The binder covers a helical patch on an alkyl transferase from Cryptosporidium. Acidic and basic side chains lie close together on this surface, with a few leucines and an isoleucine among them. The binder is a nanobody, numbered sequentially along its chain rather than by an antibody scheme, and the target is numbered the same way.

The target sequence is: MISLIKRVLEIVLTRFLSIFKINHVAIILDGNRRYAKAMGISQLEGHKQGALLIKKILPLFIKLKVKYISMFVFSMENFSRNQENVDDTFNVIKDYILKEGNWLNEKNSKVVISGKIEMLPKELLDTLKDLELKTKENNGIVLNICCAYSWTAELEMASKKYLENYKNVNSNNINQIQDITLSDEKFKSFIYNPEIPFPNILIRTSGETRLSDFLIYQVCHNTRIYFVKTLWPQINPLNILIVILHYVIFYL

The starting nanobody is: DVQLVESGGGVVQPGGSLRLSCVASGYTGSFRMMGWYRQAPGKEREKVAHIFSSGSTDYADSAKGRFTISRDESKNTVYLQMNSLRPEDTAAYYCRAVSKKDEADYWGQGTLVTVSS

Predicted structure:
């Protein structure tokens, strides 16, 4: 009875909220390790449970008519964990993509990668780049996988590209100080995947109330930020739907 | 200079089989993807099959269950085994490759496959 009521509520609320076509949702998938400790399972198995949830949640966003999802799967700061934990996480990401990559393609999802991906092991990098190429011509929901990502690293990369562009302009005929003024629109063209609009909503799971250097430039002006207490592997559709409902009522 | 050379095309009766080959020459690196496309007279070029450096494959719906793509990395060669051929498979078949280094896109000249009685 209660489970049936929850299911009906999920269906009705999803159909209602899809009318608003929230463009971009960003997610910090936090709590895999705490979930593993709470459940008495290995950290590796905790990460696997977190990865399995993606397959449950992506169809919800498709039904909601969301166009872009950004997922924070591995930060630059995560490299400081012990090497076994880092390697396990990379293997979980790789194995998930090898197992589910065809499913993503069948859903017409387009996958793009954001991050300092040259720091990734060769097998993981190739797996990610293969998926990006396989899905390149898809025109459904865009899944932005943020791996080896930090805003600090993105800022460094974008600034270097901007300076390279400035040198090219300067070699031709720069004559005034105003010609070197940073344009917000020009700088935006050098970030990872500049075609992705900035998020409407950012969600961080597990009760943490900080952003961990995730998409700082992209979320600082107009993004509504939600900190949810639920650990990522325990997220259900109603957790997401309540956030989107709140956004629609108060900020849309 | 990178060249993709297709072979194995020809005329075959409905229900027959053909094996296409594509050899990449003039390239010492590796490819992220190699694949096959086809273009029937009066139609747009369409994907048939891709094989990626990870070994993963994808197929157009029209090819699933009948065609198999495979790769010999030591020879930079991709194959398309085409079984249970139908008259609607009649087309020019083109090899495609995307390099890992600069993601450059290469195309072969094509090989003709005709399925008719």
């Amino acid at each position: 009875m209660i489970s049936l009521i929850k299911r009906v509520l999920e269906i009705v609320l999803t159909r209602f909220l899809s009318i608003f076509k929230i463009n971009h949702v960003a997610i910090i998938l936090d709590g895999n390790r705490r979930y593993a400790k709470a459940m008495g399972i290995s950290q590796l198995e905790g990460h696997k449970q977190g990865a399995l949830l993606i397959k449950k949640i992506l169809p919800l966003f498709i039904k909601l008519k969301v166009k872009y999802i950004s997922m924070f799967v591995f930060s630059m700061e995560n490299f400081s964990r012990n090497q076994e934990n880092v390697d396990d996480t990379f293997n979980v990401i790789k194995d998930y993509i090898l197992k589910e990559g065809n499913w993503l393609n069948e859903k017409n999802s387009k996958v793009v990668i954001s991050g300092k991906i040259e720091m990734l092991p060769k097998e993981l990098l190739d797996t990610l780049k293969d998926l990006e190429l396989k899905t390149k011509e898809n025109n459904g929901i865009v899944l932005n996988i943020c791996c080896a990502y930090s805003w600090t690293a993105e800022l460094e990369m974008a600034s270097k590209k901007y300076l390279e562009n400035y040198k090219n302009v300067n070699s031709n005929n720069i004559n005034q100080i105003q010609d070197i003024t940073l344009s917000d629109e020009k700088f935006k063209s050098f970030i990872y995947n500049p075609e992705i609009p900035f998020p409407n909503i950012l969600i961080r799971t597990s009760g943490e109330t900080r952003l961990s250097d995730f998409l700082i430039y992209q979320v600082c002006h107009n993004t509504r930020i939600y900190f949810v207490k639920t650990l990522w592997p325990q997220i259900n559709p109603l957790n997401i739907l309540i956030v989107i409902l709140h956004y629609v009522i108060f900020y849309l | 200079d990178v060249q993709l050379v297709e072979s194995g095309g020809g005329v075959v009766q409905p229900g027959g089989s053909l094996r296409l080959s594509c050899v990449a020459s003039g390239y010492t690196g590796s490819f992220r993807m190699m694949g096959w496309y086809r273009q029937a007279p009066g139609k747009e070029r369409e994907k048939v099959a891709h094989i990626f450096s990870s070994g993963s494959t994808d197929y157009a719906d029209s090819a699933k269950g009948r065609f198999t793509i495979s790769r010999d990395e030591s020879k930079n060669t991709v194959y398309l085994q085409m079984n249970s051929l139908r008259p609607e498979d009649t087309a020019a078949y083109y090899c495609r490759a995307v390099s890992k280094k600069d993601e450059a896109d290469y195309w072969g000249q094509g090989t003709l496959v005709t399925v008719s009685s």

All structures and effects on binding described here come from computation, and none has been measured. Each variant carries one replacement and is compared with the running best, which at first is the starting nanobody.

We begin with S to D at position 53, in the binder's CDR2, where serine donates a hydrogen bond to the target's D130. This replacement is predicted to impair binding severely. The variant has no reliable modelled position on the target, so its contacts cannot be read. A likely reason is that aspartate replaces a hydrogen bond donor with a negative charge, right beside a carboxylate. Serine stays.

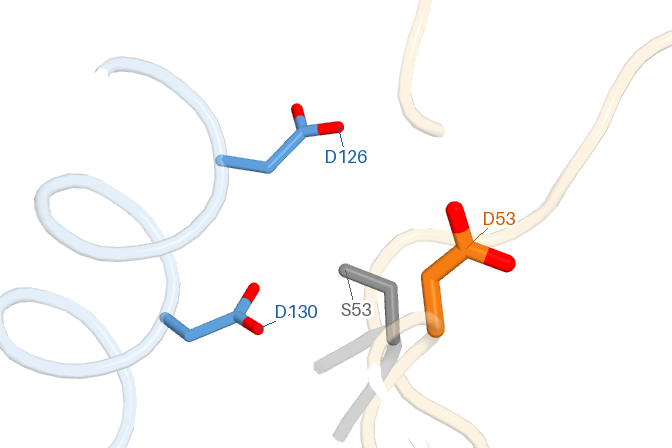
S to D at position 53 beside target residues D126 and D130, with the old side chain in gray, the new one in orange and the target's residues in blue. In every panel, a dashed line is a polar contact in that particular model; the description keeps to bonds found in a majority of the models.

Next comes R to N at position 32, in CDR1. The arginine forms salt bridges with the target's D126 and D130 and lies against K129 and L133. Under this replacement, predicted affinity goes down sharply, and no dependable complex emerges. Asparagine is short and neutral, so it probably can neither span the two aspartates nor balance their charge. Arginine is kept.

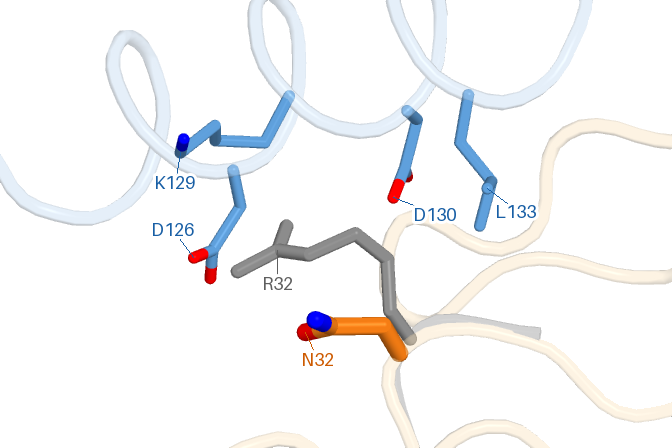
R to N at position 32, with target residues D126, K129, D130 and L133.

Consider D to G at position 58, a CDR2 residue that only grazes the target's N105 and K134. In the model, the replacement appears highly detrimental to binding, and the nanobody's placement becomes uncertain. Such faint contacts do not explain so large an effect. The aspartate may offer a useful attraction to K134, or glycine may loosen the binder's backbone. The running best is unchanged.

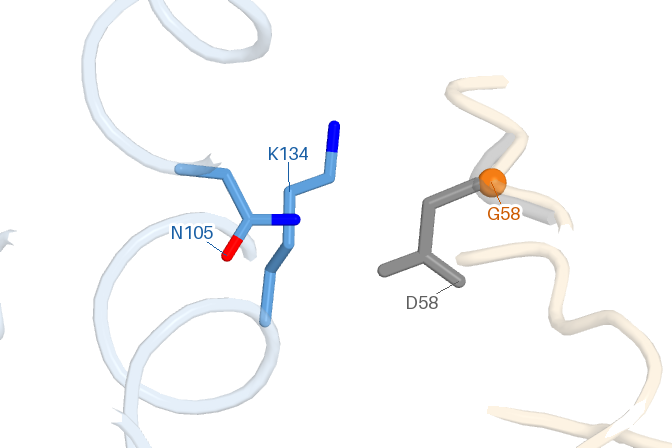
D to G at position 58, laid onto the earlier design's pose, with target residues N105 and K134.

With S to R at position 53, we return to the serine that hydrogen bonds to the target's D130. As a result of this replacement, much predicted affinity is lost, and the variant cannot be placed with confidence. A positive charge might seem a natural partner for D126 and D130, but the binder's R32 already engages both, and a long side chain may not fit here. The variant is set aside.

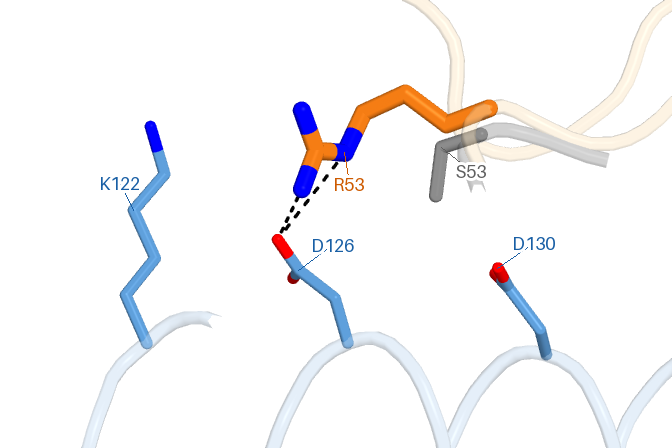
S to R at position 53, with target residues K122, D126 and D130.

S to L at position 53 exchanges the same hydroxyl, and its bond to the target's D130, for a hydrocarbon side chain. The complex with this variant is predicted to hold together far less tightly than the running best. Its geometry is again unresolved. Leucine would presumably crowd the carboxylate while giving it no hydrogen bond in return, and serine remains.

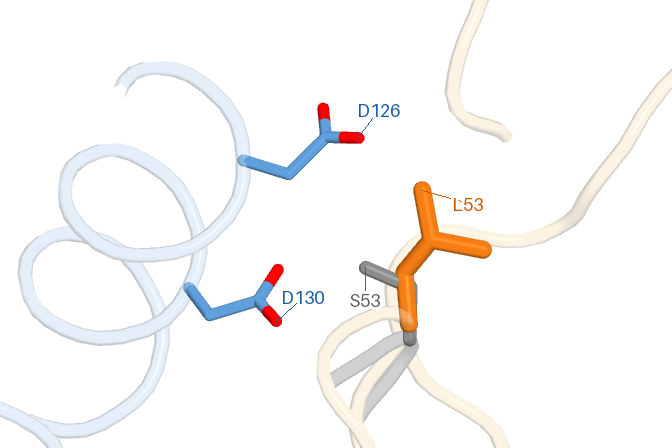
S to L at position 53, with target residues D126 and D130.

In CDR3, take E to W at position 103. The glutamate makes a salt bridge with the target's K129, though it also sits near the like-charged E132. The replacement is expected to weaken binding greatly, and no trustworthy arrangement of the two proteins is found. Any relief from repulsion is probably outweighed by losing the salt bridge or by having to house a large ring. Glutamate stays.

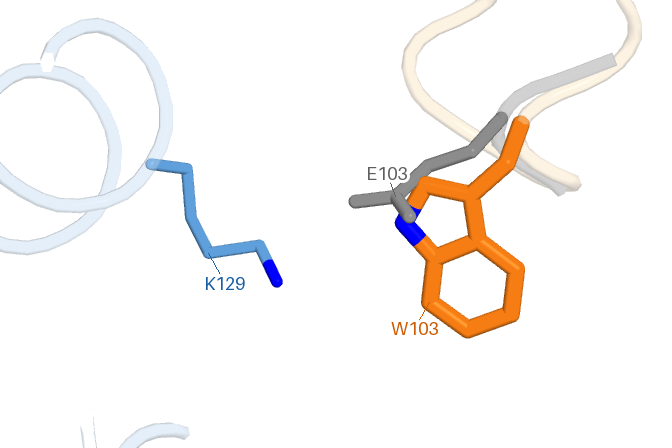
E to W at position 103, laid onto the earlier design's pose, with target residue K129.

Now take S to V at position 54, in CDR2. This serine hydrogen bonds to the target's D130 through both its side chain and its backbone. Under the replacement, predicted affinity goes up. Valine keeps the backbone bond and rests against the target's L98, D126 and D130. The added packing, especially against the nonpolar L98, seems to be worth more than the hydroxyl's bond. The V54 variant becomes the running best.

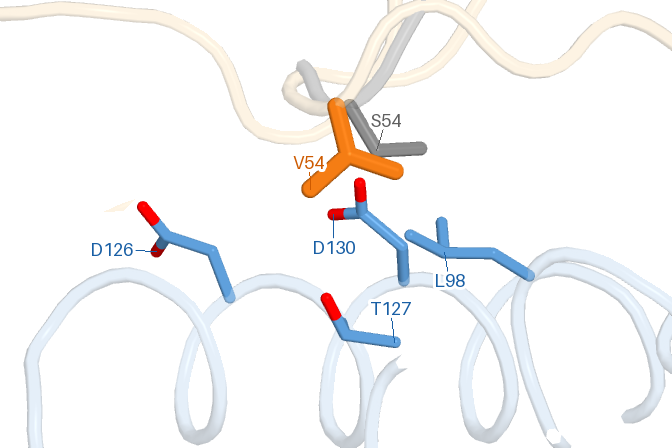
S to V at position 54, with target residues L98, D126, T127 and D130.

V to F at position 54 enlarges the side chain that now touches the target's L98, D126 and D130. Computationally, this appears very detrimental to binding, and the variant finds no well-defined seat on the target. The ring is probably too large for the space, and making room for it could also break the backbone bond to D130. Valine is retained.

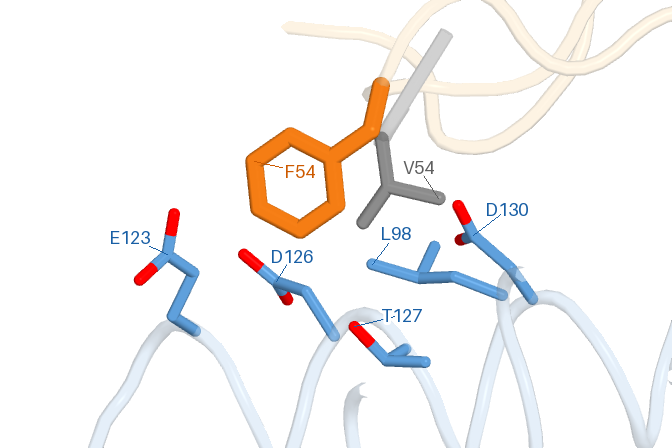
V to F at position 54, with target residues L98, E123, D126, T127 and D130.

V to N at position 54 puts a polar group of roughly similar size in place of valine, with its contacts to the target's L98, D126 and D130. A great deal of predicted affinity is lost as a result. Asparagine only brushes L98 and D130, and the backbone bonds from binder positions 53 and 54 to D130 both disappear. Elsewhere, the binder's D58 gains a hydrogen bond to N105 and contact with K134, and its E103 is no longer close to E132, but these shifts do not compensate. Valine, which stays, seems to seat the loop through a compact, nonpolar fit.

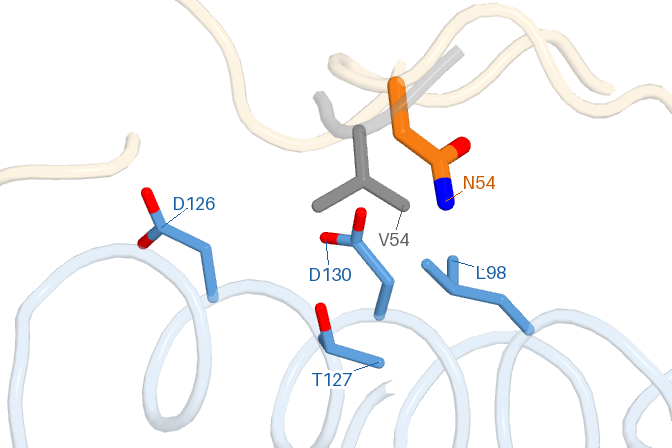
V to N at position 54, with target residues L98, D126, T127 and D130.

Next is S to G at position 53. In the running best, this serine bonds to the target's D130 through its backbone as well as its hydroxyl. The glycine variant is predicted to bind far less tightly. The backbone bond survives, but the side-chain bond is gone. Since glycine cannot crowd anything, this suggests that the hydroxyl itself matters, although extra loop flexibility may contribute. Serine is kept.

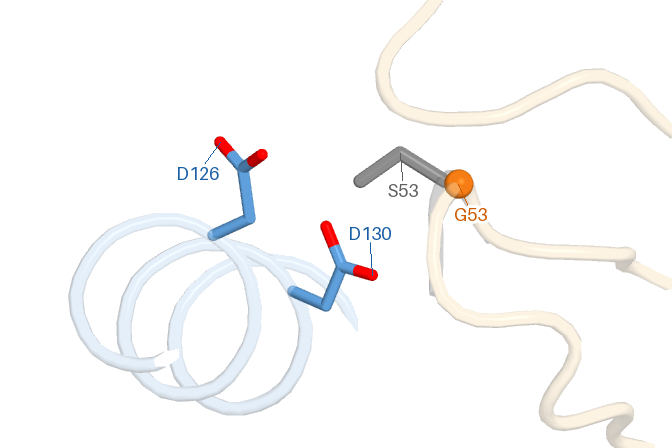
S to G at position 53, with target residues D126 and D130.

F to E at position 52 alters a CDR2 ring that lies across the target's D130, L133 and K134. The prediction is that it badly impairs binding, and the model settles on no credible complex. Although glutamate could in principle pair with K134, it would leave L133 less covered and bring a negative charge close to D130. Phenylalanine remains.

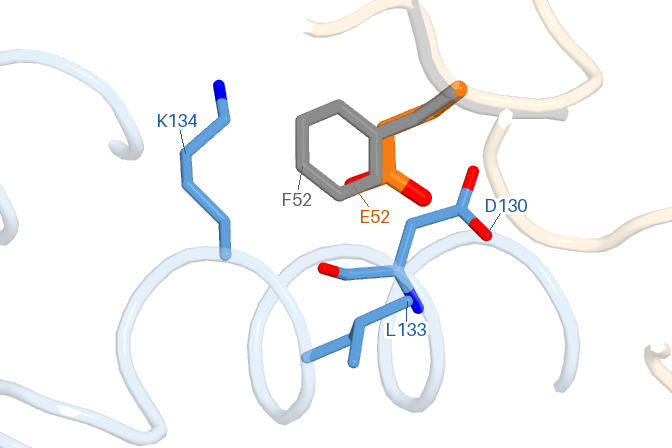
F to E at position 52, laid onto the earlier design's pose, with target residues D130, L133 and K134.

S to N at position 53 substitutes another potential donor for the serine that bonds twice to the target's D130. Under this replacement, computed affinity drops steeply. Only the backbone bond remains. Being polar is evidently not enough, perhaps because the longer amide cannot put its donor where the hydroxyl sits. The running best stands.

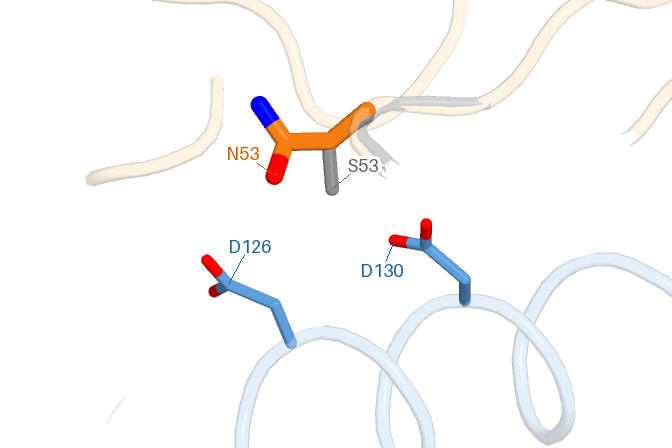
S to N at position 53, with target residues D126 and D130.

Further along CDR2, consider S to L at position 56, where serine hydrogen bonds to the target's K134. This replacement appears beneficial to binding in the model. Leucine gives up that bond and settles against the target's L98, while the backbone of the binder's T57 picks up a hydrogen bond to K134. The gain plausibly comes from covering more nonpolar surface while the lysine still has a partner. The variant with V54 and L56 becomes the running best.

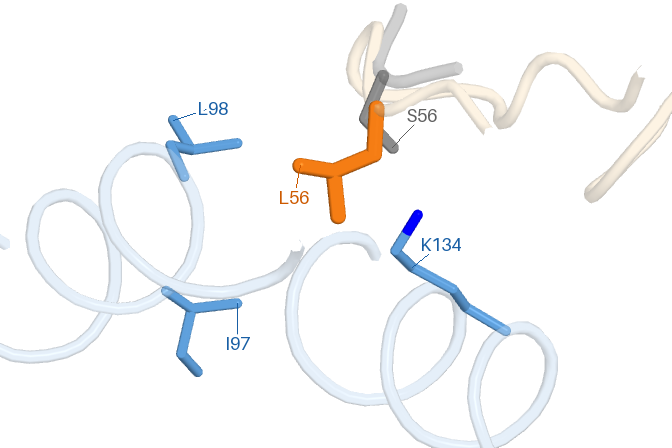
S to L at position 56, with target residues I97, L98 and K134.

With L56 in place, we revisit S to N at position 53, where serine still makes both bonds to the target's D130. Once more, the replacement costs much of the predicted affinity. This time asparagine keeps the backbone bond and adds a hydrogen bond to the target's D126, yet it still lacks the side-chain bond to D130. A bond to the neighbouring aspartate seems to be no substitute, so serine stays.

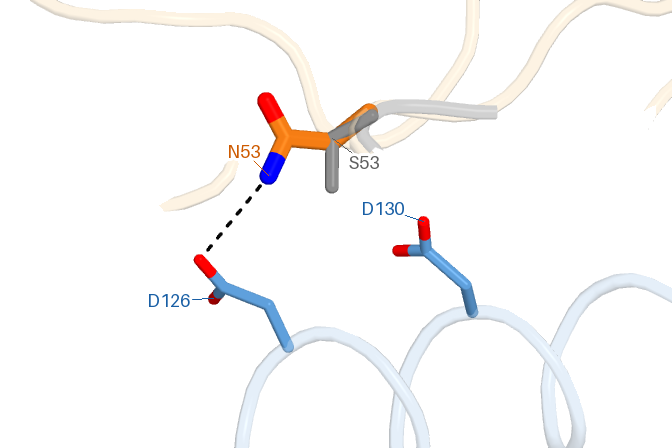
S to N at position 53 in the design carrying L56, with target residues D126 and D130.

The best design overall carries two replacements, S to V at position 54 and S to L at position 56. It is predicted to bind far better than the starting nanobody, and its interface is modelled with confidence.

Its sequence is: DVQLVESGGGVVQPGGSLRLSCVASGYTGSFRMMGWYRQAPGKEREKVAHIFSVGLTDYADSAKGRFTISRDESKNTVYLQMNSLRPEDTAAYYCRAVSKKDEADYWGQGTLVTVSS

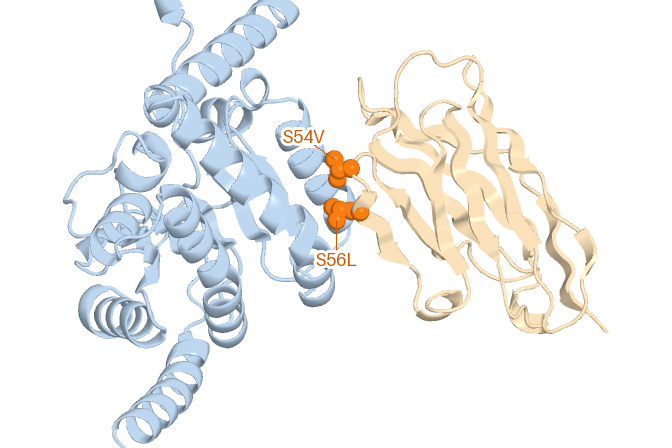
The whole final complex, with the target in pale blue, the binder in pale orange and the side chains that differ from the start as orange spheres.

What does this target want from a binder? The predictions favor a precise set of partners around the target's D130: arginine at binder position 32 to bridge it and D126, serine at 53 to donate a short-reach hydrogen bond, and backbone bonds from 53 and 54. They favor phenylalanine at 52 over the target's L133, and aliphatic side chains against its L98, a compact valine at 54 and a leucine at 56.

They also favor keeping the binder's acidic residues that face target lysines, E103 opposite K129 and D58, which forms a salt bridge with K134 in the final model. The binder's V98 touches L133 and its K100 pairs with D126 despite lying near K122, but neither position has been varied.

The choices to avoid, on these predictions, are removing the charges at 32, 58 or 103, placing a new acid near the target's D130, enlarging or removing the side chain at 53, and putting a bulky ring or a polar amide at 54. Trading a serine's hydrogen bond for nonpolar contact is favored where the new side chain fits against the target's L98 and the binder's backbone still supplies a partner for the nearby charged residue.